# Side-chain swaps in a minibinder for a GNAT acetyltransferase

The target is a GNAT superfamily N-acetyltransferase from Plantactinospora.

Target sequence: MSDVRTEEVAPDDWPAWRDIRLRSLSQDPAAFGSTHEREAVFDEETWRSRIDGTSGPGILAYADAVPVGMGAGWLYEPGRLMVVAMWTEPDWRGRGVGRQVLDHVVGWAVERALVVDLWVAEANPGARRLYERYGFRPDGQTAPIREGSDLLMSRLVIAS

Starting minibinder: MSIREFLRMMAEFLRRINPALHEEYMEMIRENGGLEGPSDEELREAYREFFNEVMFYKMPRTLGIVV

The two are predicted to dock like this:
């Protein structure tokens, strides 16, 4: 049972989204394909457009007024949504925040009859356990976490 | 959502968040005859190929892969 609530973001939520996004990029740079340096210079219009819902939902988990968890869904193909941008503030890990965010993203997709997948680094067993306990299963696909990397990630899919 | 609606939505999304990839995406569309010329199946196949060959790593750089 978590002391947090989750909300689907709208463009006016851009300050909270920017806040936790930049924290995630600063604290866990290896986990993301973008950088704090790149995104810190984005203007308000850019932040708003990233969370206007047109390409999928953005979800924030709040402890009181402070965002402590995030995640998003990306409509990368008709009928399919990829879970992306999952991050939980370190002091809040192990307290169910990630599951609440994931549940919100997956719920959004299920309401729209979308198939949900994600990619998780093989070197991140904690995240993999979260996803598998939630119901995701590997489909046998793997890929480097980035071009040229010896480090792999696995694709997981949840059947609806 | 129809494939044409999806491709238009993706074009708008890419224009905002990754202009260089947007240019590659629009070229792919033009090379395949635009949005109005090809059949739905031809558009789906062109997009899938572009996704696998071009977008798969470029978009996680923008959106982040969960670890």
């Amino acid at each position: 049972m978590s002391d947090v609530r989750t909300e689907e973001v709208a463009p006016d939520d851009w300050p909270a989204w920017r806040d936790i996004r930049l924290r995630s990029l600063s604290q866990d740079p290896a986990a993301f394909g973008s950088t704090h340096e790149r995104e810190a210079v984005f203007d308000e219009e850019t932040w708003r457009s990233r969370i206007d819902g047109t390409s999928g939902p953005g979800i924030l988990a709040y402890a009181d007024a402070v965002p402590v968890g995030m995640g998003a869904g990306w409509l990368y193909e008709p009928g399919r949504l990829m879970v992306v941008a999952m991050w939980t503030e370190p002091d809040w890990r192990g307290r169910g925040v990630g599951r609440q965010v994931l549940d919100h993203v997956v719920g959004w997709a299920v309401e729209r009859a979308l198939v949900v997948d994600l990619w998780v680094a093989e070197a991140n067993p904690g995240a993999r356990r979260l996803y598998e306990r939630y119901g995701f299963r590997p489909d046998g696909q793997t890929a480097p976490i980035r071009e040229g990397s010896d480090l792999l990630m696995s694709r997981l899919v949840i059947a609806s | 959502m129809s494939i044409r609606e999806f491709l238009r939505m993706m074009a708008e999304f890419l224009r905002r968040i990754n202009p260089a990839l947007h240019e590659e995406y629009m070229e792919m569309i033009r090379e395949n005859g635009g949005l109005e010329g090809p059949s739905d199946e031809e558009l789906r196949e062109a997009y899938r190929e572009f996704f696998n060959e071009v977008m798969f790593y470029k978009m996680p750089r923008t959106l982040g892969i969960v670890v």

All structures and binding effects here are model predictions, not experimental findings.

## The contact faces of helices 1 and 3

If isoleucine goes in place of the binder's Phe13 and glycine in place of Tyr47, the starting design is predicted to remain the far better binder. In that design, Phe13 on helix 1 rests against target Ser55, while Tyr47 on helix 3 lies against target Tyr76 and hydrogen-bonds to its backbone. The variant has no reliable pose, so the damage cannot be traced to either lost ring. The start remains the parent, the best design so far, on which the next step builds.

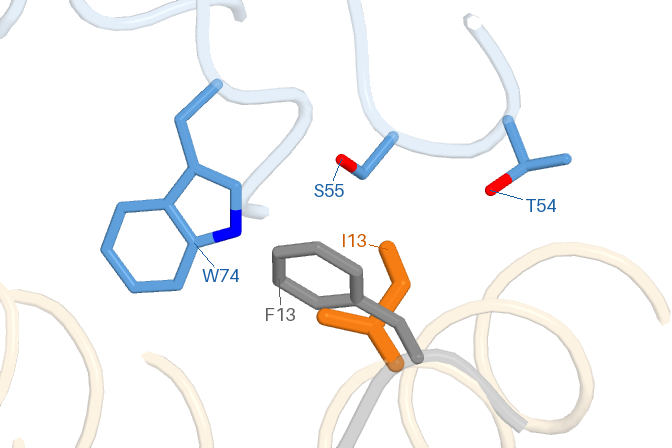
Isoleucine (orange) in place of Phe13 (gray), laid onto the parent's pose, with target Thr54, Ser55 and Trp74 in blue. These views use one predicted model apiece and draw its polar contacts as dashes; the text goes by what most predictions agree on, which may be fewer bonds.

Aspartate in place of Thr62, late in helix 3, is predicted to favor binding. The position keeps its backbone hydrogen bond to target Arg21 and adds a salt bridge to target Arg38, so a negative charge appears to suit this basic patch. Binder Phe13 also gains contact with target Trp74. The swap is carried forward.

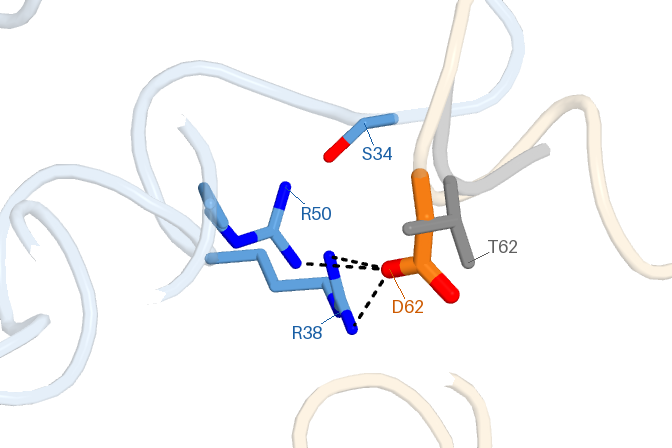
Aspartate in place of Thr62, with target Ser34, Arg38 and Arg50.

Once valine is introduced in place of Phe6 and phenylalanine in place of Leu63, the modelled interaction weakens sharply. In the parent, Phe6 on helix 1 covers target Tyr76, Glu77 and Pro78, and Leu63 on helix 3 meets target Trp74. Valine may be too small to replace the ring, but no trustworthy pose emerges and this step cannot separate the swaps. Both are dropped.

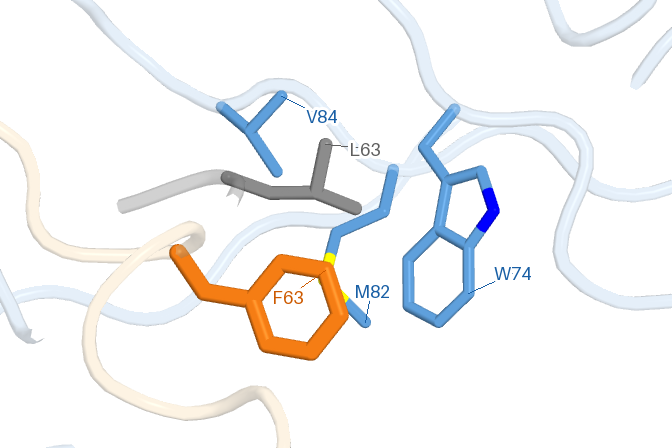
Phenylalanine in place of Leu63, laid onto the parent's pose, with target Trp74, Met82 and Val84.

If tryptophan goes in place of Met9 and tyrosine in place of Phe51, the parent is expected to stay the better binder. Met9 only grazes the target, whereas Trp9 settles against its Thr54 and Ser55. Tyr51 still meets target Tyr76 but trades packing against Trp74 for a hydrogen bond. Binder Met55 also loses target Trp74, and binder Phe56 loses target Ala143. The lost nonpolar contact may outweigh the gains.

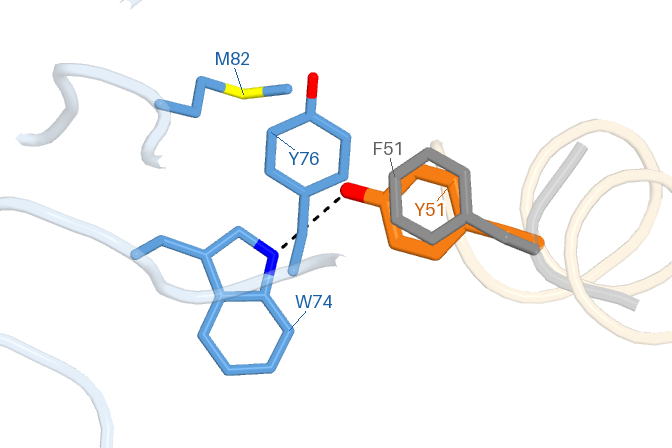
Tyrosine in place of Phe51, with target Trp74, Tyr76 and Met82.

Arginine in place of Ile17, together with phenylalanine in place of Leu63, favors predicted binding, and this variant becomes the parent. Phe63 reaches target Val84 as well as Trp74, and its backbone hydrogen-bonds to target Arg21. On helix 1, Arg17 lies against target Arg50 as isoleucine did, though it brings like charges together. The ring's fuller fit is a plausible benefit, but neither swap is tested alone. Since Phe63 is accommodated here, suspicion for the earlier setback shifts to Val6.

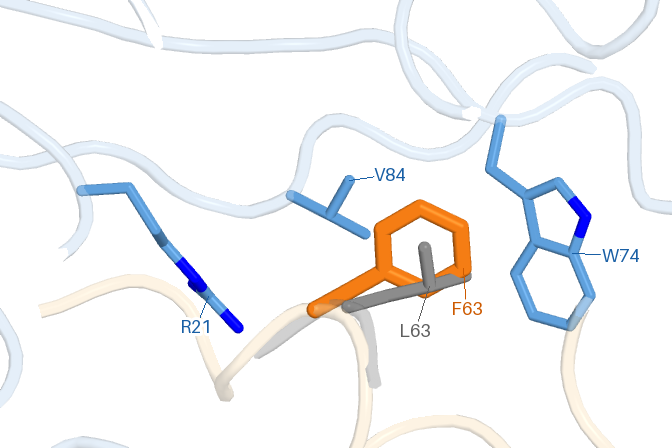
Phenylalanine in place of Leu63, with target Arg21, Trp74 and Val84.

## The end of helix 3 and the tail

Once aspartate is introduced in place of Arg61, the predicted interaction is about the same, and the parent stays. Arg61 touches target Gly33 and makes a backbone hydrogen bond with Ser34. Asp61 instead forms a salt bridge with target Arg38, while binder Asp62 and Phe63 lose their backbone bonds to target Arg21. Gain and loss may cancel.

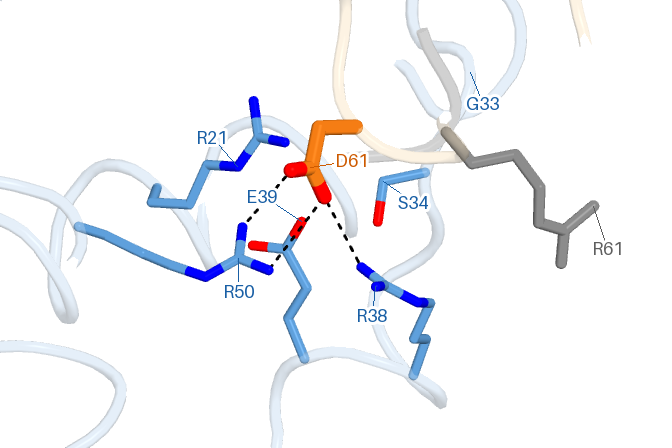
Aspartate in place of Arg61, with target Arg21, Gly33, Ser34 and Arg38.

If glutamate goes in place of Ile65, in the tail loop, the parent is roughly matched in predicted binding and is retained. Nonpolar contact with target Met153 gives way to a backbone hydrogen bond to target Asn124. Binder Asp62 gains a salt bridge to target Arg21, but Phe63 loses its bond to that arginine. The tail seems to exchange contacts without a net gain.

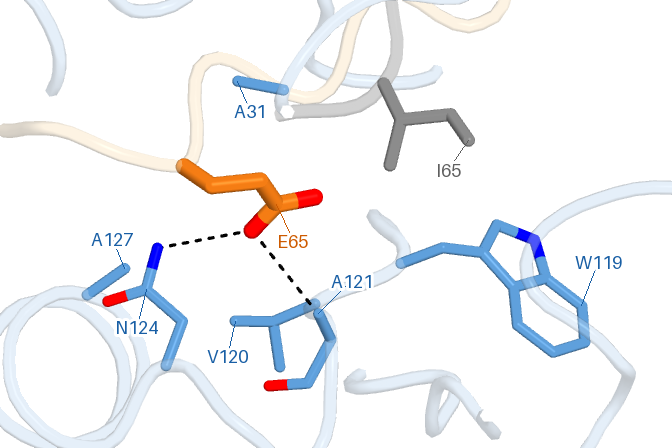
Glutamate in place of Ile65, with the parent laid onto the new pose near target Ala31, Trp119 and Asn124.

Arginine in place of Tyr57, with leucine in place of Ile65, has an essentially neutral influence on modelled binding, so neither is kept. Tyr57 lies along target Pro144, Arg146 and Glu147 and hydrogen-bonds to the Pro144 backbone. Arg57 merely brushes Glu147, and Leu65 leaves target Met153. The binder shifts, bringing its Asp62 against target Phe32 and into a salt bridge with Arg21, which may compensate.

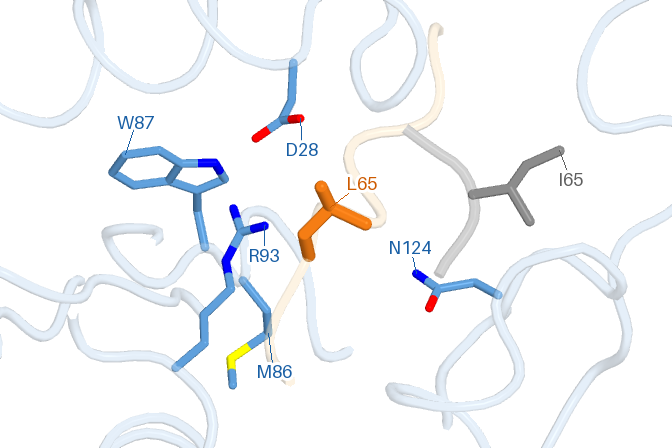
Leucine in place of Ile65, with the parent laid onto the new pose near target Met86, Trp87 and Asn124.

Once glutamate is introduced in place of Arg61 and tryptophan in place of Phe63, the computed interaction is little changed, and the parent stands. Glu61 forms a salt bridge with target Arg38, while the bulkier Trp63 meets target Met82 instead of Trp74 and Val84. Again, an acid at position 61 finds a partner as binder Asp62 loses its backbone bond to target Arg21.

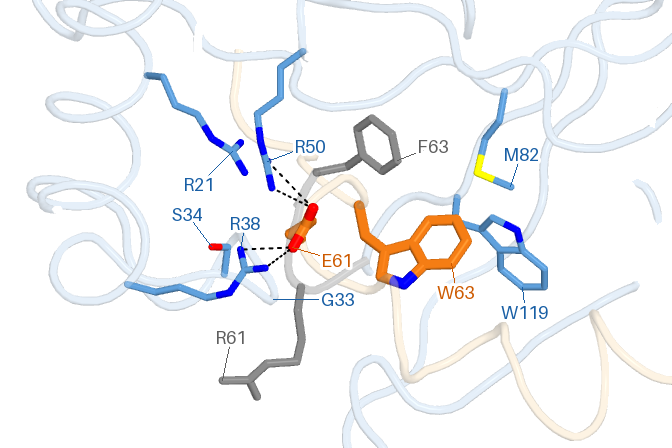
Glutamate in place of Arg61 and tryptophan in place of Phe63, with target Arg21, Ser34, Arg38 and Met82.

## The aromatic residues of helix 3 and their neighbors

If isoleucine goes in place of Phe51 and leucine in place of Phe56, the parent remains by far the better predicted binder. Ile51 keeps target Tyr76 but loses Trp74, and Leu56 keeps target Trp119 and Met153 but loses Ala143. Binder Tyr57 also gives up its hydrogen bond to target Pro144. Hydrophobicity alone seems insufficient, and at least one of these sites probably needs a ring's broad face.

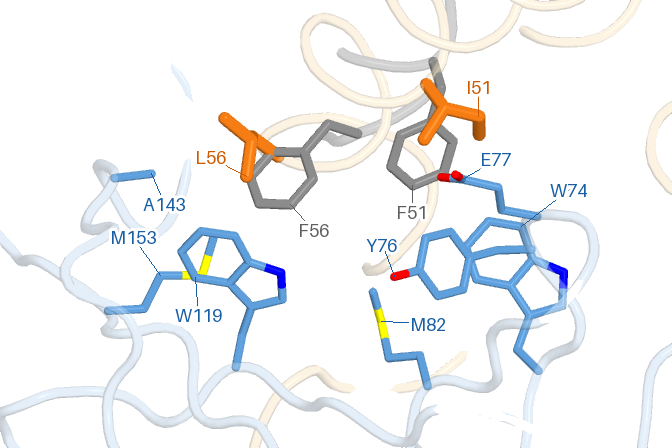
Isoleucine in place of Phe51 and leucine in place of Phe56, with target Trp74, Tyr76, Trp119 and Met153.

Arginine in place of Tyr47, with isoleucine in place of Gly64, strongly disfavors predicted binding, and both are discarded. Arg47 preserves the hydrogen bond to the target's Tyr76 backbone and adds a salt bridge with Glu77, but no longer lies against Tyr76. Ile64 presses on target Ile145 and Met153 from a loop position that had no side chain. The pose moves and binder Tyr57 leaves target Pro144 and Arg146, perhaps because the added bulk displaces the helix.

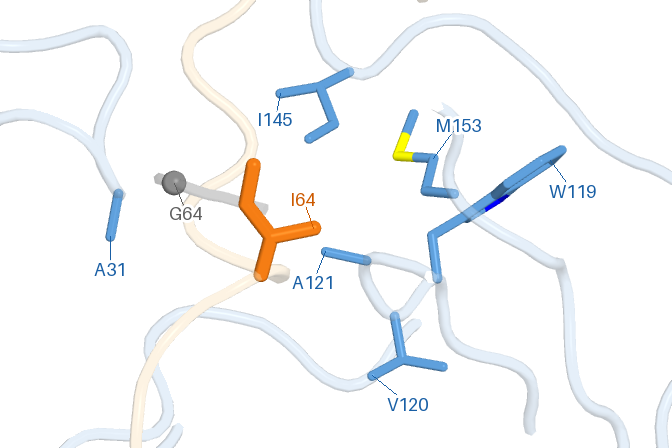
Isoleucine in place of Gly64, with the parent laid onto the new pose near target Trp119, Ile145 and Met153.

Once leucine is introduced in place of Tyr57 and alanine in place of Asp62, the modelled interaction weakens greatly, so the parent stays. Leu57 finds no lasting contact. Ala62 meets target Val84 and Ala85 but cannot replace the aspartate's salt bridge, which in this parent is to target Arg50. The binder shifts, and its Phe63 leaves target Trp74. Either swap could be responsible.

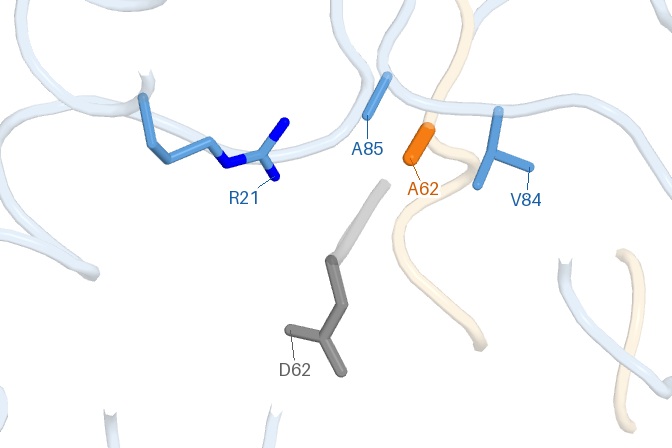
Alanine in place of Asp62, with the parent laid onto the new pose near target Arg21, Val84 and Ala85.

## Around the target's Ser55, Tyr76 and Pro144

If glutamine goes in place of Met10 and leucine in place of Pro60, the parent is predicted to be outperformed, and both swaps are carried forward. On helix 1, Gln10 exchanges methionine's contact with target Trp74 for a hydrogen bond to target Ser55. Leu60 only skims target Met82 and Met153, where proline had no stable contact. The new polar bond may help, as may removing a proline from helix 3.

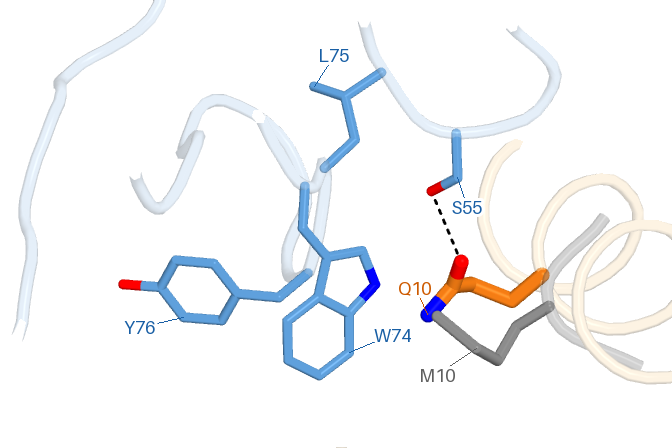
Glutamine in place of Met10, with target Ser55, Trp74, Leu75 and Tyr76.

Phenylalanine in place of Tyr47, with arginine in place of Tyr57, is expected to disfavor binding, and the pair is dropped. Lacking the hydroxyl, Phe47 loses the hydrogen bond to the target's Tyr76 backbone and hardly reaches that residue. Arg57 keeps the bond to target Pro144 but not the packing against Arg146 and Glu147.

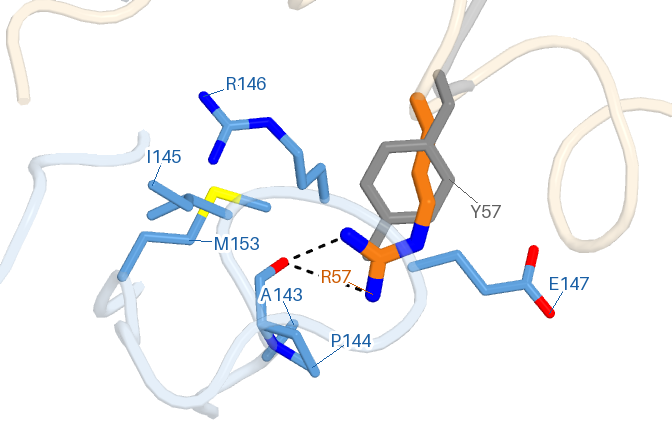
Arginine in place of Tyr57, with target Pro144, Arg146 and Glu147.

Once threonine is introduced in place of Ile65, predicted binding holds about level, and the parent is kept. Here Ile65 makes only glancing contacts, so there seems little to lose. Thr65 rests against target Val84, while binder Gly64 loses its backbone hydrogen bond with target Ala85.

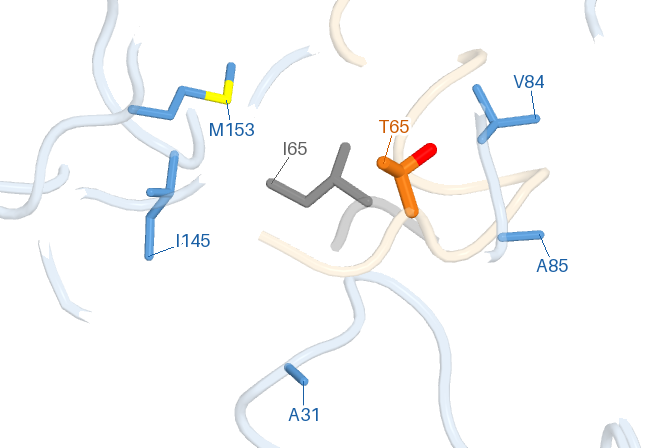
Threonine in place of Ile65, with target Ala31, Val84 and Ala85.

If arginine alone goes in place of Tyr57, the parent is approximately matched as a predicted binder and stays. Arg57 just brushes target Glu147, and the contacts do not explain why losing the tyrosine's hold on target Pro144 costs so little. The result does point to Phe47 as the likely liability when the two were paired.

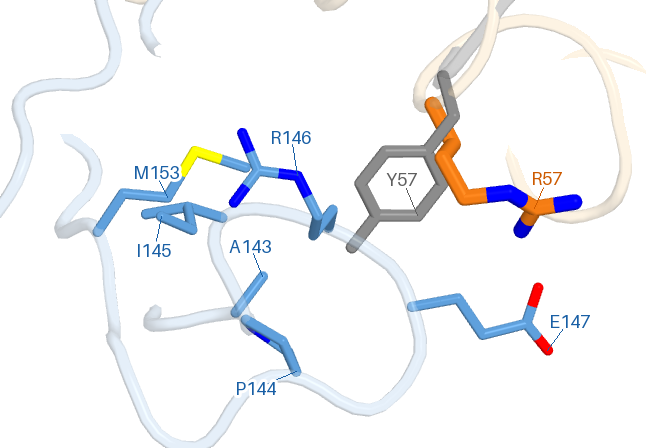
Arginine in place of Tyr57, with target Ala143 through Glu147 and Met153.

Tyrosine in place of Phe13, with phenylalanine in place of Tyr47, disfavors computed binding, and neither is adopted. Tyr13 covers target Thr54, Ser55 and Trp74 just as Phe13 does. Phe47 moves to target Glu77 and again lacks the bond to the Tyr76 backbone, while the binder's tail loses contact with target Met86 and Asn124. The missing hydroxyl is the likelier cause, although Tyr13 could contribute.

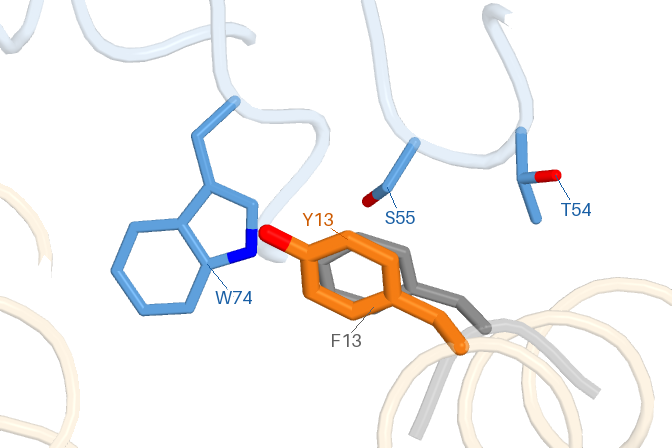
Tyrosine in place of Phe13, with target Thr54, Ser55 and Trp74.

## The whole interface

The best design carries Gln10, Arg17, Leu60, Asp62 and Phe63. It is predicted to bind far better than the start, with a confidently modelled interface.

Final sequence: MSIREFLRMQAEFLRRRNPALHEEYMEMIRENGGLEGPSDEELREAYREFFNEVMFYKMLRDFGIVV

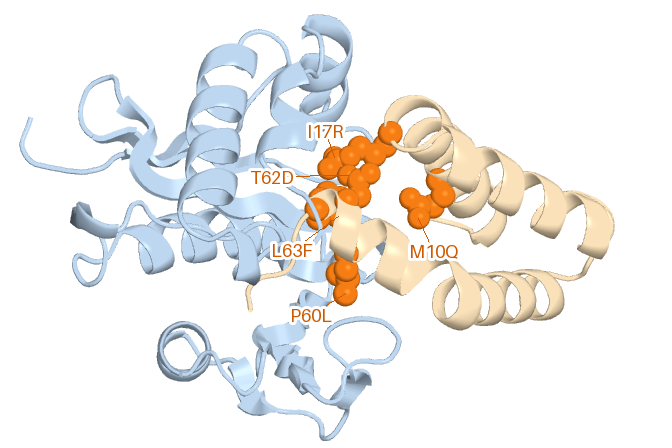
The final complex, with the target pale blue, the binder pale orange and the side chains that differ from the start as orange spheres.

The predictions favor an aromatic surface around the target's Trp74 and Tyr76, supplied by binder Phe6, Phe13, Phe51 and Phe63, plus a tyrosine at 47 that offers both a ring and a hydrogen bond. Binder Phe56 extends this surface to target Trp119 and Met153. They also favor aspartate at 62, facing the target's arginines, which is the only gain shown by a lone swap. Gln10 with Leu60, and Arg17 with Phe63, are supported as pairs.

Binder positions 61 and 65 tolerate the alternatives tried, and 57 accepts arginine, all without a predicted gain. The changes to avoid, though each was tested alongside another, are replacing the rings at 6, 13, 51 and 56 with smaller aliphatic side chains, giving up Tyr47 and adding bulk at Gly64. The predictions also disfavor pairing Trp9 with Tyr51, or Leu57 with Ala62.